# Reshaping a minibinder against a protein-arginine-phosphatase

The target is protein-arginine-phosphatase from Clostridiales Family XVII. Incertae Sedis; the chain shown may be one domain of it.

Target sequence: MTTAIGRILFVCSGNTCRSPMAQALWAVKGTGVAAESAGVHAWPGQPATREAVQAVRAYGASLEAHRSRGLDQVTADPDLVLTMTAGQARAVAAARPEWAGRVHPLTAYVGETGDIPDPIGQGDAAYRDLARELWRLLDRLAARLAADNHGSRPPPGPFSG

Starting design, a 90-residue minibinder: QRRRMYREFIRLMRRLIRKLERAGEEDNREVIRILRRAIRELERGGGPRGFLTEPEIRRLRRAMIRYFGEEDEAEYEALMYFLVNHLRRR

In silico complex, binder last:
Amino acid sequence: MTTAIGRILFVCSGNTCRSPMAQALWAVKGTGVAAESAGVHAWPGQPATREAVQAVRAYGASLEAHRSRGLDQVTADPDLVLTMTAGQARAVAAARPEWAGRVHPLTAYVGETGDIPDPIGQGDAAYRDLARELWRLLDRLAARLAADNHGSRPPPGPFSG
Amino acid sequence: QRRRMYREFIRLMRRLIRKLERAGEEDNREVIRILRRAIRELERGGGPRGFLTEPEIRRLRRAMIRYFGEEDEAEYEALMYFLVNHLRRR
């Protein structure tokens, strides 16, 4: 029997840009589904990049208190792991094999293709564009989760063994 | 922690220099100069405000995109984080 999705882990590489932005924007949508974030190659304890903090403020979201962490520092077991790139999904499945059936690139999970590009080094406009794109993808995620929690289980991740 | 972090990024910068040198393109000379300056500053302990300008960071980014392959994705992301958050002039 399928259980409802109650806890999401957003994952990028360093956990200072894309995944904390996704986490912060998700919190503002008020879906009742909790989200955290982590990085496959994080230096622990680092703040989000200044541009990321600024970009999410337009949506009423906050990253001021964010501190980066690695996958090994995630203690709450996620129901769903959503990565910014396909490569990150592969890295999560390798580092946390117990999650492999729950790991998907965010775009694939919502029925799209492609990786969510890293805006780092590209200035404030690139972070604003990323925030807009994440906001759109998170709308699609919210819609999918609302449907799935009332009916169908989510598809297995591409790395389920 | 800071010194261990610096050593790791110096190794990554040296790896990028080797890729740029193997490619042999004239435009890479400026990127190599930027990287060597960064290594020298990190070996001296670095400054709290950083020393790279936005144009220098963009030039480094373009070089990494051009010369790092798929197997280097994690290294690209780590180095870009470091350049922007630790070496960028404020």

Nothing here was tested at the bench: the structures and the changes in binding alike were calculated with a structure prediction model.

## Trp43, Gln46 and Gly121

The first design combined three substitutions, M5L and E8R in helix 1 and Y81S in helix 4. Its computed binding went down, so the starting design remained the running best. There, the binder's Met5 and Glu8 had both lain against the target's Trp43, while Tyr81 had packed against Thr16 and Gln46 and hydrogen-bonded to Gln46. None of the three replacements could be placed reliably. Serine is far smaller than tyrosine and has no ring, which may have contributed, but the three effects cannot be separated.

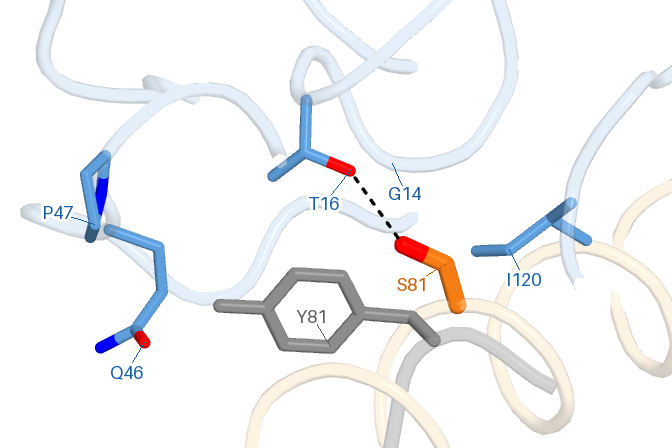
Close-up of Y81S, with the old side chain in gray, the new one in orange and the target's Gly14, Thr16, Gln46, Pro47 and Ile120 in blue. Each close-up shows one of several predicted models, with close polar atoms joined by dashes; the text follows the consensus of the predictions, so the two can differ.

R58S, in helix 3, was the only substitution in the next design. Computed binding stayed level, and the starting design was kept. The binder's Arg58 had only grazed the target's Gly121, and the serine made no lasting contact at all. Presumably there was little interaction to lose, even though the change removed a long, charged side chain.

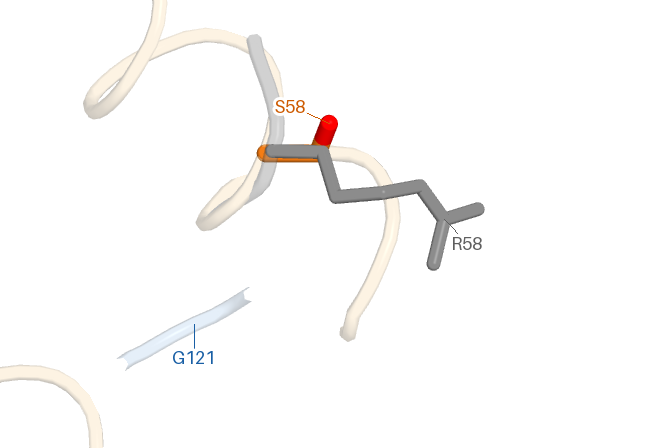
Close-up of R58S beside the target's Gly121.

## Helix 4 beside His41 and Gln46

A74E and H86Y, both in helix 4, came next as a pair. Computed binding went up, and this design became the running best. The original Ala74 had packed against the target's His41; Glu74 still did, and added a hydrogen bond to it. At position 86, histidine had only brushed Gln46, whereas tyrosine hydrogen-bonded to it. The binder's Tyr81 also moved its hydrogen bond from Gln46 to the backbone of Pro47 and gained packing on Thr49. The extra polar contacts plausibly helped, though the pair leaves the credit undivided.

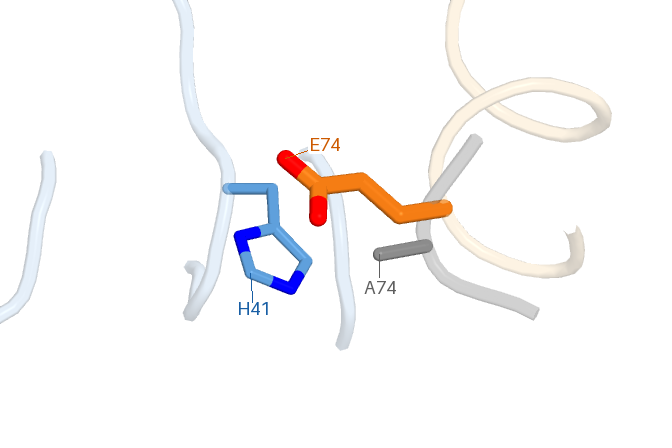
Close-up of A74E beside the target's His41.

With Glu74 now in place, the following design made the single substitution E74Q. Computed binding went down, and Glu74 was retained. The contacts do not explain this. Gln74 kept both the packing and the hydrogen bond to the target's His41 and added packing on Val40. Elsewhere, the binder's Arg61 gained a hydrogen bond to Gln122, and its Glu73 gained a hydrogen bond to, and packing on, Thr85. On paper the interface looked richer, a reminder that a longer list of contacts does not guarantee stronger predicted binding.

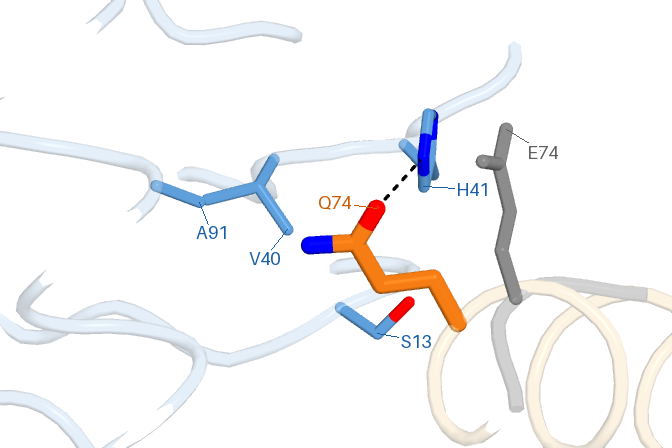
Close-up of E74Q with the target's Ser13, Val40, His41 and Ala91.

I57T in helix 3 was then joined with Y86F in helix 4. Computed binding went down sharply, and the running best stood. Ile57 had made only marginal contact with the target's Gly121, while Tyr86 had hydrogen-bonded to Gln46. Neither new side chain was placed with confidence. Phenylalanine keeps the ring of tyrosine but lacks its hydroxyl, so it cannot replace that hydrogen bond; this may be part of the cause, although I57T could also have mattered.

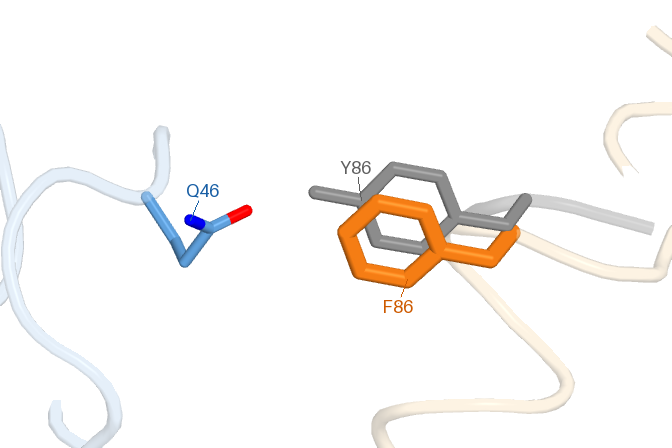
Close-up of Y86F beside the target's Gln46.

Position 86 was revisited on its own with Y86N. Computed binding was essentially unchanged, so Tyr86 stayed in the running best. The asparagine, smaller and not aromatic, still hydrogen-bonded to the target's Gln46, which suggests that a polar group can serve here without a ring. Other contacts were exchanged. The binder's Arg61 gained packing on Ile120 and a hydrogen bond to its backbone, and Glu70 formed a salt bridge with the target's Arg90. In return, Glu74 lost its hydrogen bond to His41, and Tyr81 lost its packing on Gln46 and its hydrogen bond to the backbone of Pro47.

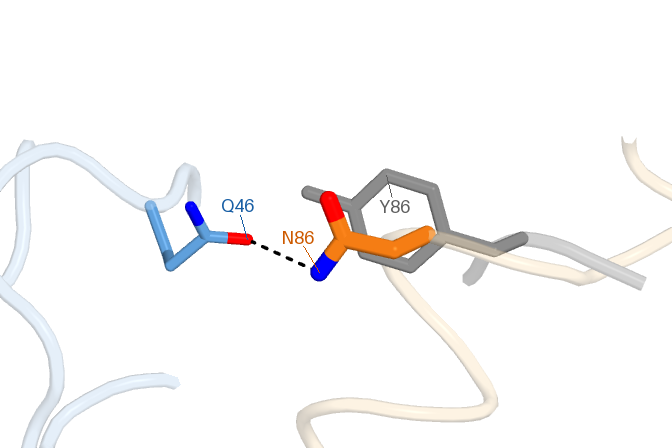
Close-up of Y86N beside the target's Gln46.

## From Tyr81 to Gln122

Three substitutions, I57L, Y81L and N85D, made up the next design. Computed binding went down by a wide margin, and none of them was carried forward. In the running best, the binder's Tyr81 packed against the target's Thr16, Gln46, Thr49 and Ile120 and hydrogen-bonded to the backbone of Pro47. Ile57 and Asn85 made only glancing contacts, the former with Gly121 and the latter with Pro47 and Ala48. No replacement settled into a reliable position. Leucine is nonpolar and cannot supply tyrosine's hydrogen bond, a likely handicap, but the other two changes blur the picture.

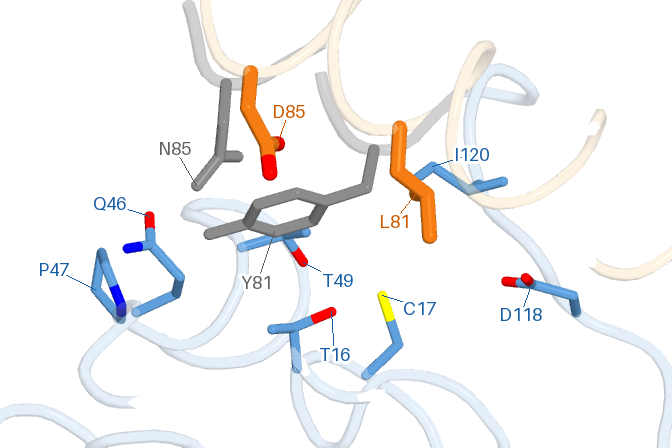
Close-up of Y81L and N85D, with the variant laid onto the earlier design's pose, near the target's Thr16, Cys17, Gln46, Pro47, Thr49, Asp118 and Ile120.

R61Q, in helix 3, was tried alone. Its computed binding went down steeply, so Arg61 was kept. That arginine had packed against the target's Gln122, and the glutamine could not be placed with confidence. Glutamine is shorter and uncharged, so it probably cannot cover the same surface. Because nothing else was changed, the predicted loss belongs to this position.

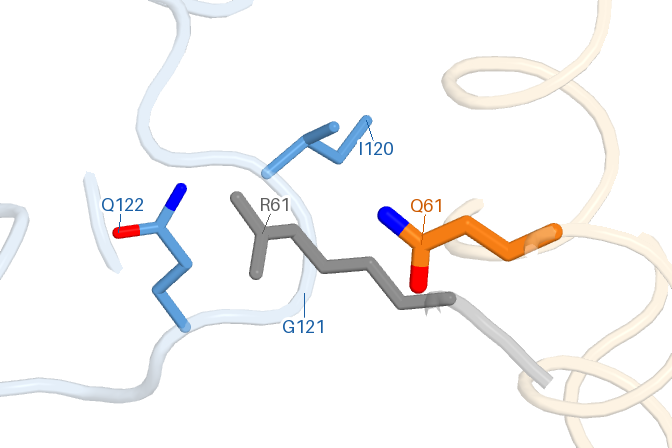
Close-up of R61Q with the target's Ile120, Gly121 and Gln122.

## His41 and its surroundings

M5L in helix 1 and E74V in helix 4 were introduced together. Computed binding went down, and the running best kept Met5 and Glu74. Before the change, the binder's Met5 had packed on the target's Trp43, and Glu74 had both packed on and hydrogen-bonded to His41. Neither replacement had a dependable position in the model. Nothing in this design separates the effect of the leucine from that of the valine.

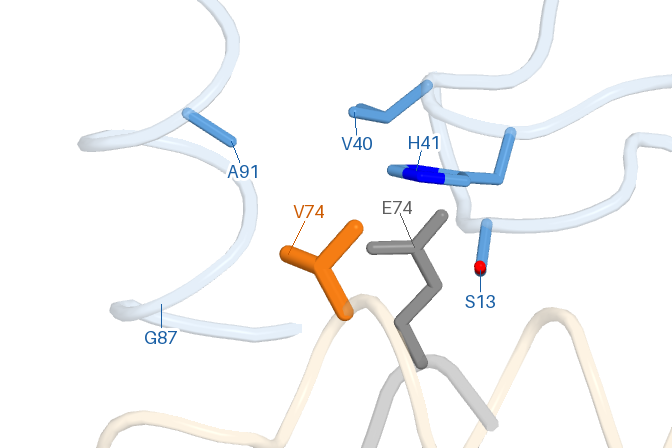
Close-up of E74V with the target's Ser13, Val40, His41, Gly87 and Ala91.

E74V returned in the next design, this time with E75L and Y86N, all in helix 4. Computed binding went up strongly, and all three substitutions entered the running best. Val74 packed against the target's Ser13, Val40, His41 and Gln88, and its backbone hydrogen-bonded to Ser13. Leu75 packed on His41, where Glu75 had made no steady contact. Asn86 kept the hydrogen bond to Gln46.

The binder also shifted on the target. Its Arg2 and Tyr6 gained packing on Trp43 while Glu8 lost it, Glu77 gained a hydrogen bond to Gln88, and Tyr81 gave up its packing on Thr16 and Gln46. Two nonpolar side chains beside Val40 and His41 probably favored this arrangement. Y86N had been neutral alone, but the gain still belongs to the combination.

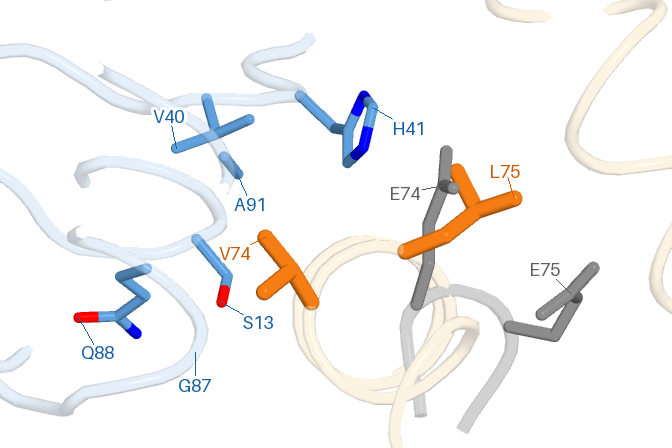
Close-up of E74V and E75L with the target's Ser13, Val40, His41, Gly87, Gln88 and Ala91.

## Asp118, Ile120 and Glu51

Y81K in helix 4 was paired with R88K in the loop that follows. Computed binding went down heavily, and neither was kept. In the shifted pose, the binder's Tyr81 packed on the target's Cys17, Thr49, Asp118 and Ile120 and hydrogen-bonded to Asp118. Arg88 formed a salt bridge with Glu51, although it also sat near the like-charged Arg50. Both lysines lacked a confident placement. Lysine brings a positive charge toward Asp118 but no aromatic ring, so the lost ring may have mattered more; R88K remains a possible contributor.

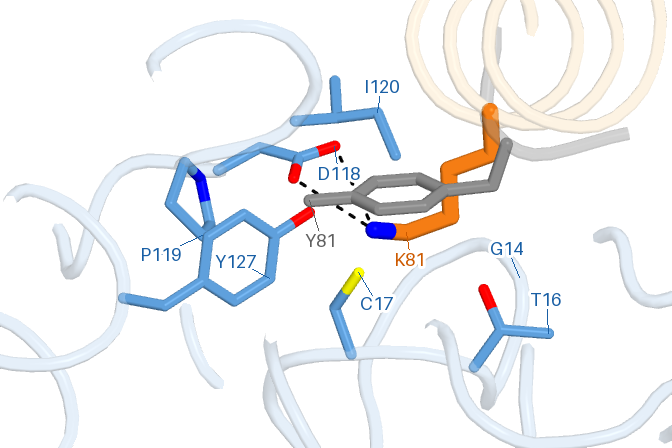
Close-up of Y81K with the target's Gly14, Thr16, Cys17, Asp118, Pro119, Ile120 and Tyr127.

The next design carried I57L and R61P in helix 3 and R88P in the loop. Computed binding went down drastically, leaving the running best as it was. The binder's Arg61 had by now hydrogen-bonded to the backbone of the target's Asp118 and Ile120 and packed on Ile120. Ile57 only skimmed Ile120 and Gly121, and Arg88 kept its salt bridge with Glu51. None of the new residues was confidently positioned. Proline's side chain cannot form the hydrogen bonds that Arg61 made, a probable part of the loss, though the three changes cannot be ranked.

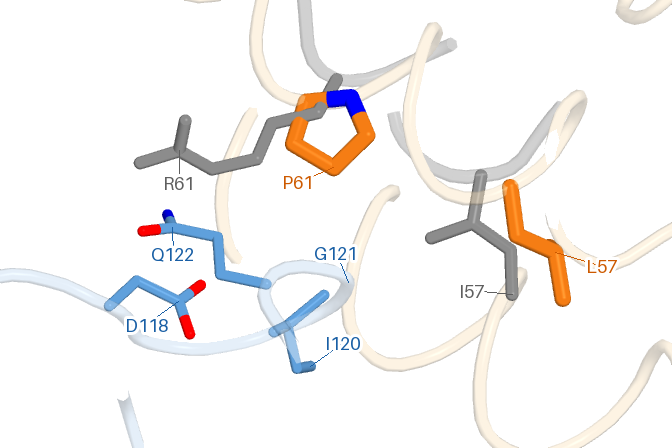
Close-up of R61P and I57L with the target's Asp118, Ile120, Gly121 and Gln122.

## His41, Trp43 and the loop at position 49

R58K in helix 3 and L75D in helix 4 were tested together. Computed binding went down severely, and both were dropped. The binder's Arg58 had scarcely met the target's Gly121, while Leu75 had packed on His41. Neither replacement could be placed reliably. Aspartate is charged and smaller than leucine, so it is poorly suited to replace that nonpolar contact. This makes L75D the likelier culprit, without proving it.

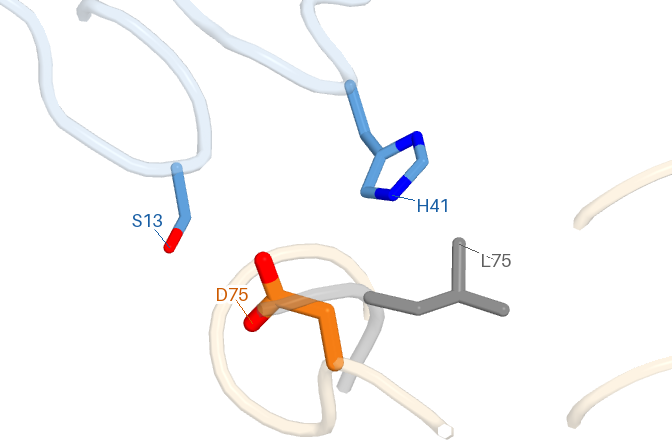
Close-up of L75D, with the variant laid onto the earlier design's pose, near the target's Ser13 and His41.

F9N was a lone substitution in helix 1. Computed binding went down greatly, and Phe9 stayed. The phenylalanine had packed on the target's Trp43, which asparagine hardly reached. The binder's Arg2 and Tyr6 also lost their packing on Trp43, and Val74 lost its backbone hydrogen bond to Ser13. New contacts did not compensate: Glu8 packed on Trp43, Glu77 packed on Ser13, and Glu73 came near the like-charged Asp115. Replacing an aromatic ring with a small polar group beside a tryptophan is the probable root of the loss.

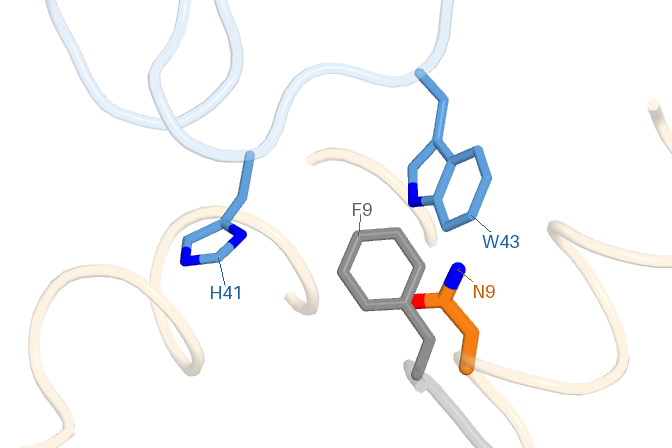
Close-up of F9N with the target's His41 and Trp43.

R49E changed a single loop residue. Computed binding went up, and Glu49 joined the running best. Neither the arginine nor the glutamate made a steady contact with the target, so the contacts offer no explanation for the gain.

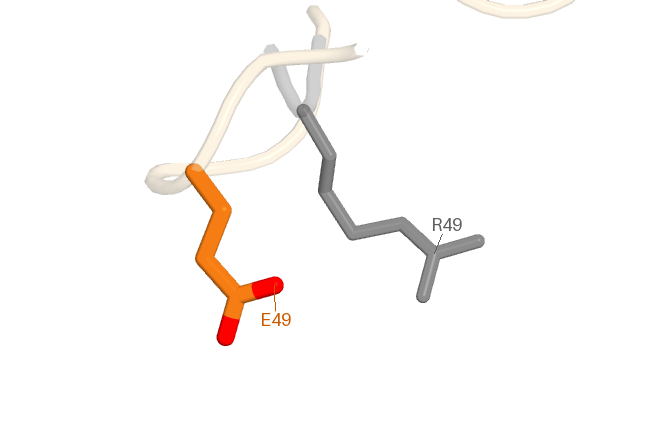
Close-up of R49E, with the old binder laid onto the new pose and no target residue close enough to be drawn.

M5L in helix 1, G46E in a loop and N85A in helix 4 were then combined. Computed binding barely moved, and the running best was left unchanged. Leu5 packed on the target's His41 and Trp43 just as Met5 had, and position 46 made no steady contact before or after. Ala85 lost asparagine's hydrogen bond to the backbone of Pro47 and only grazed Gln46. Packing of the binder's Gln1 on Pro44 and Phe9 on Trp43 also disappeared, as did Asn86's hydrogen bond to Gln46. The contacts do not show why so many losses left the prediction level.

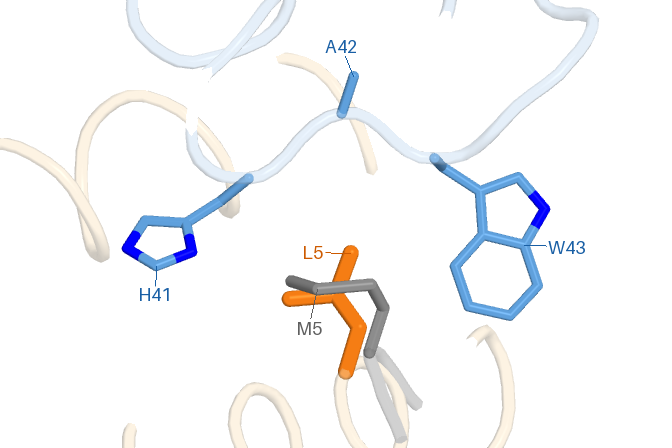
Close-up of M5L with the target's His41, Ala42 and Trp43.

## The assembled interface

The overall best was the design that added R49E. Relative to the start it carries R49E, A74V, E75L and H86N, and its computed binding is far higher.

Best design: QRRRMYREFIRLMRRLIRKLERAGEEDNREVIRILRRAIRELERGGGPEGFLTEPEIRRLRRAMIRYFGEEDEVLYEALMYFLVNNLRRR

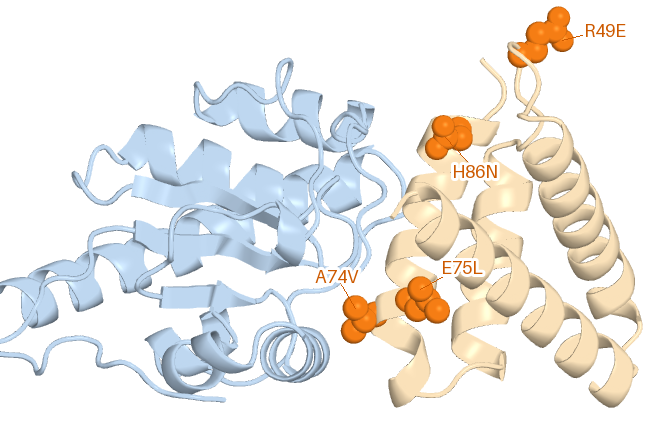
The whole final complex, with the target in pale blue, the binder in pale orange and the side chains that differ from the start as orange spheres.

## What this target wants from a binder

The predictions favor an aromatic and nonpolar surface from helix 1 against the target's Trp43. Phe9 has the clearest support, since F9N alone was costly, although its packing also vanished once without a penalty. Leucine can stand in for methionine at position 5 in at least one setting.

On helix 4, they favor valine at 74 and leucine at 75 beside Val40 and His41, as a combination. Glutamate at 74 served an earlier pose, and aspartate at 75 looks best avoided. Position 81 calls for tyrosine, which offers both a ring and a hydrogen bond; serine, leucine and lysine all accompanied losses, though never alone. Position 86 needs a side chain that can hydrogen-bond to Gln46: tyrosine and asparagine were equivalent in the direct comparison, and phenylalanine is a doubtful choice.

On helix 3, Arg61 should stay, to reach Asp118, Ile120 and Gln122. Arg88 is worth keeping for its salt bridge with Glu51, but its own contribution was never isolated. Position 58 tolerated serine, so it offers more freedom. Glutamate at 49 is favored for reasons the contacts do not reveal.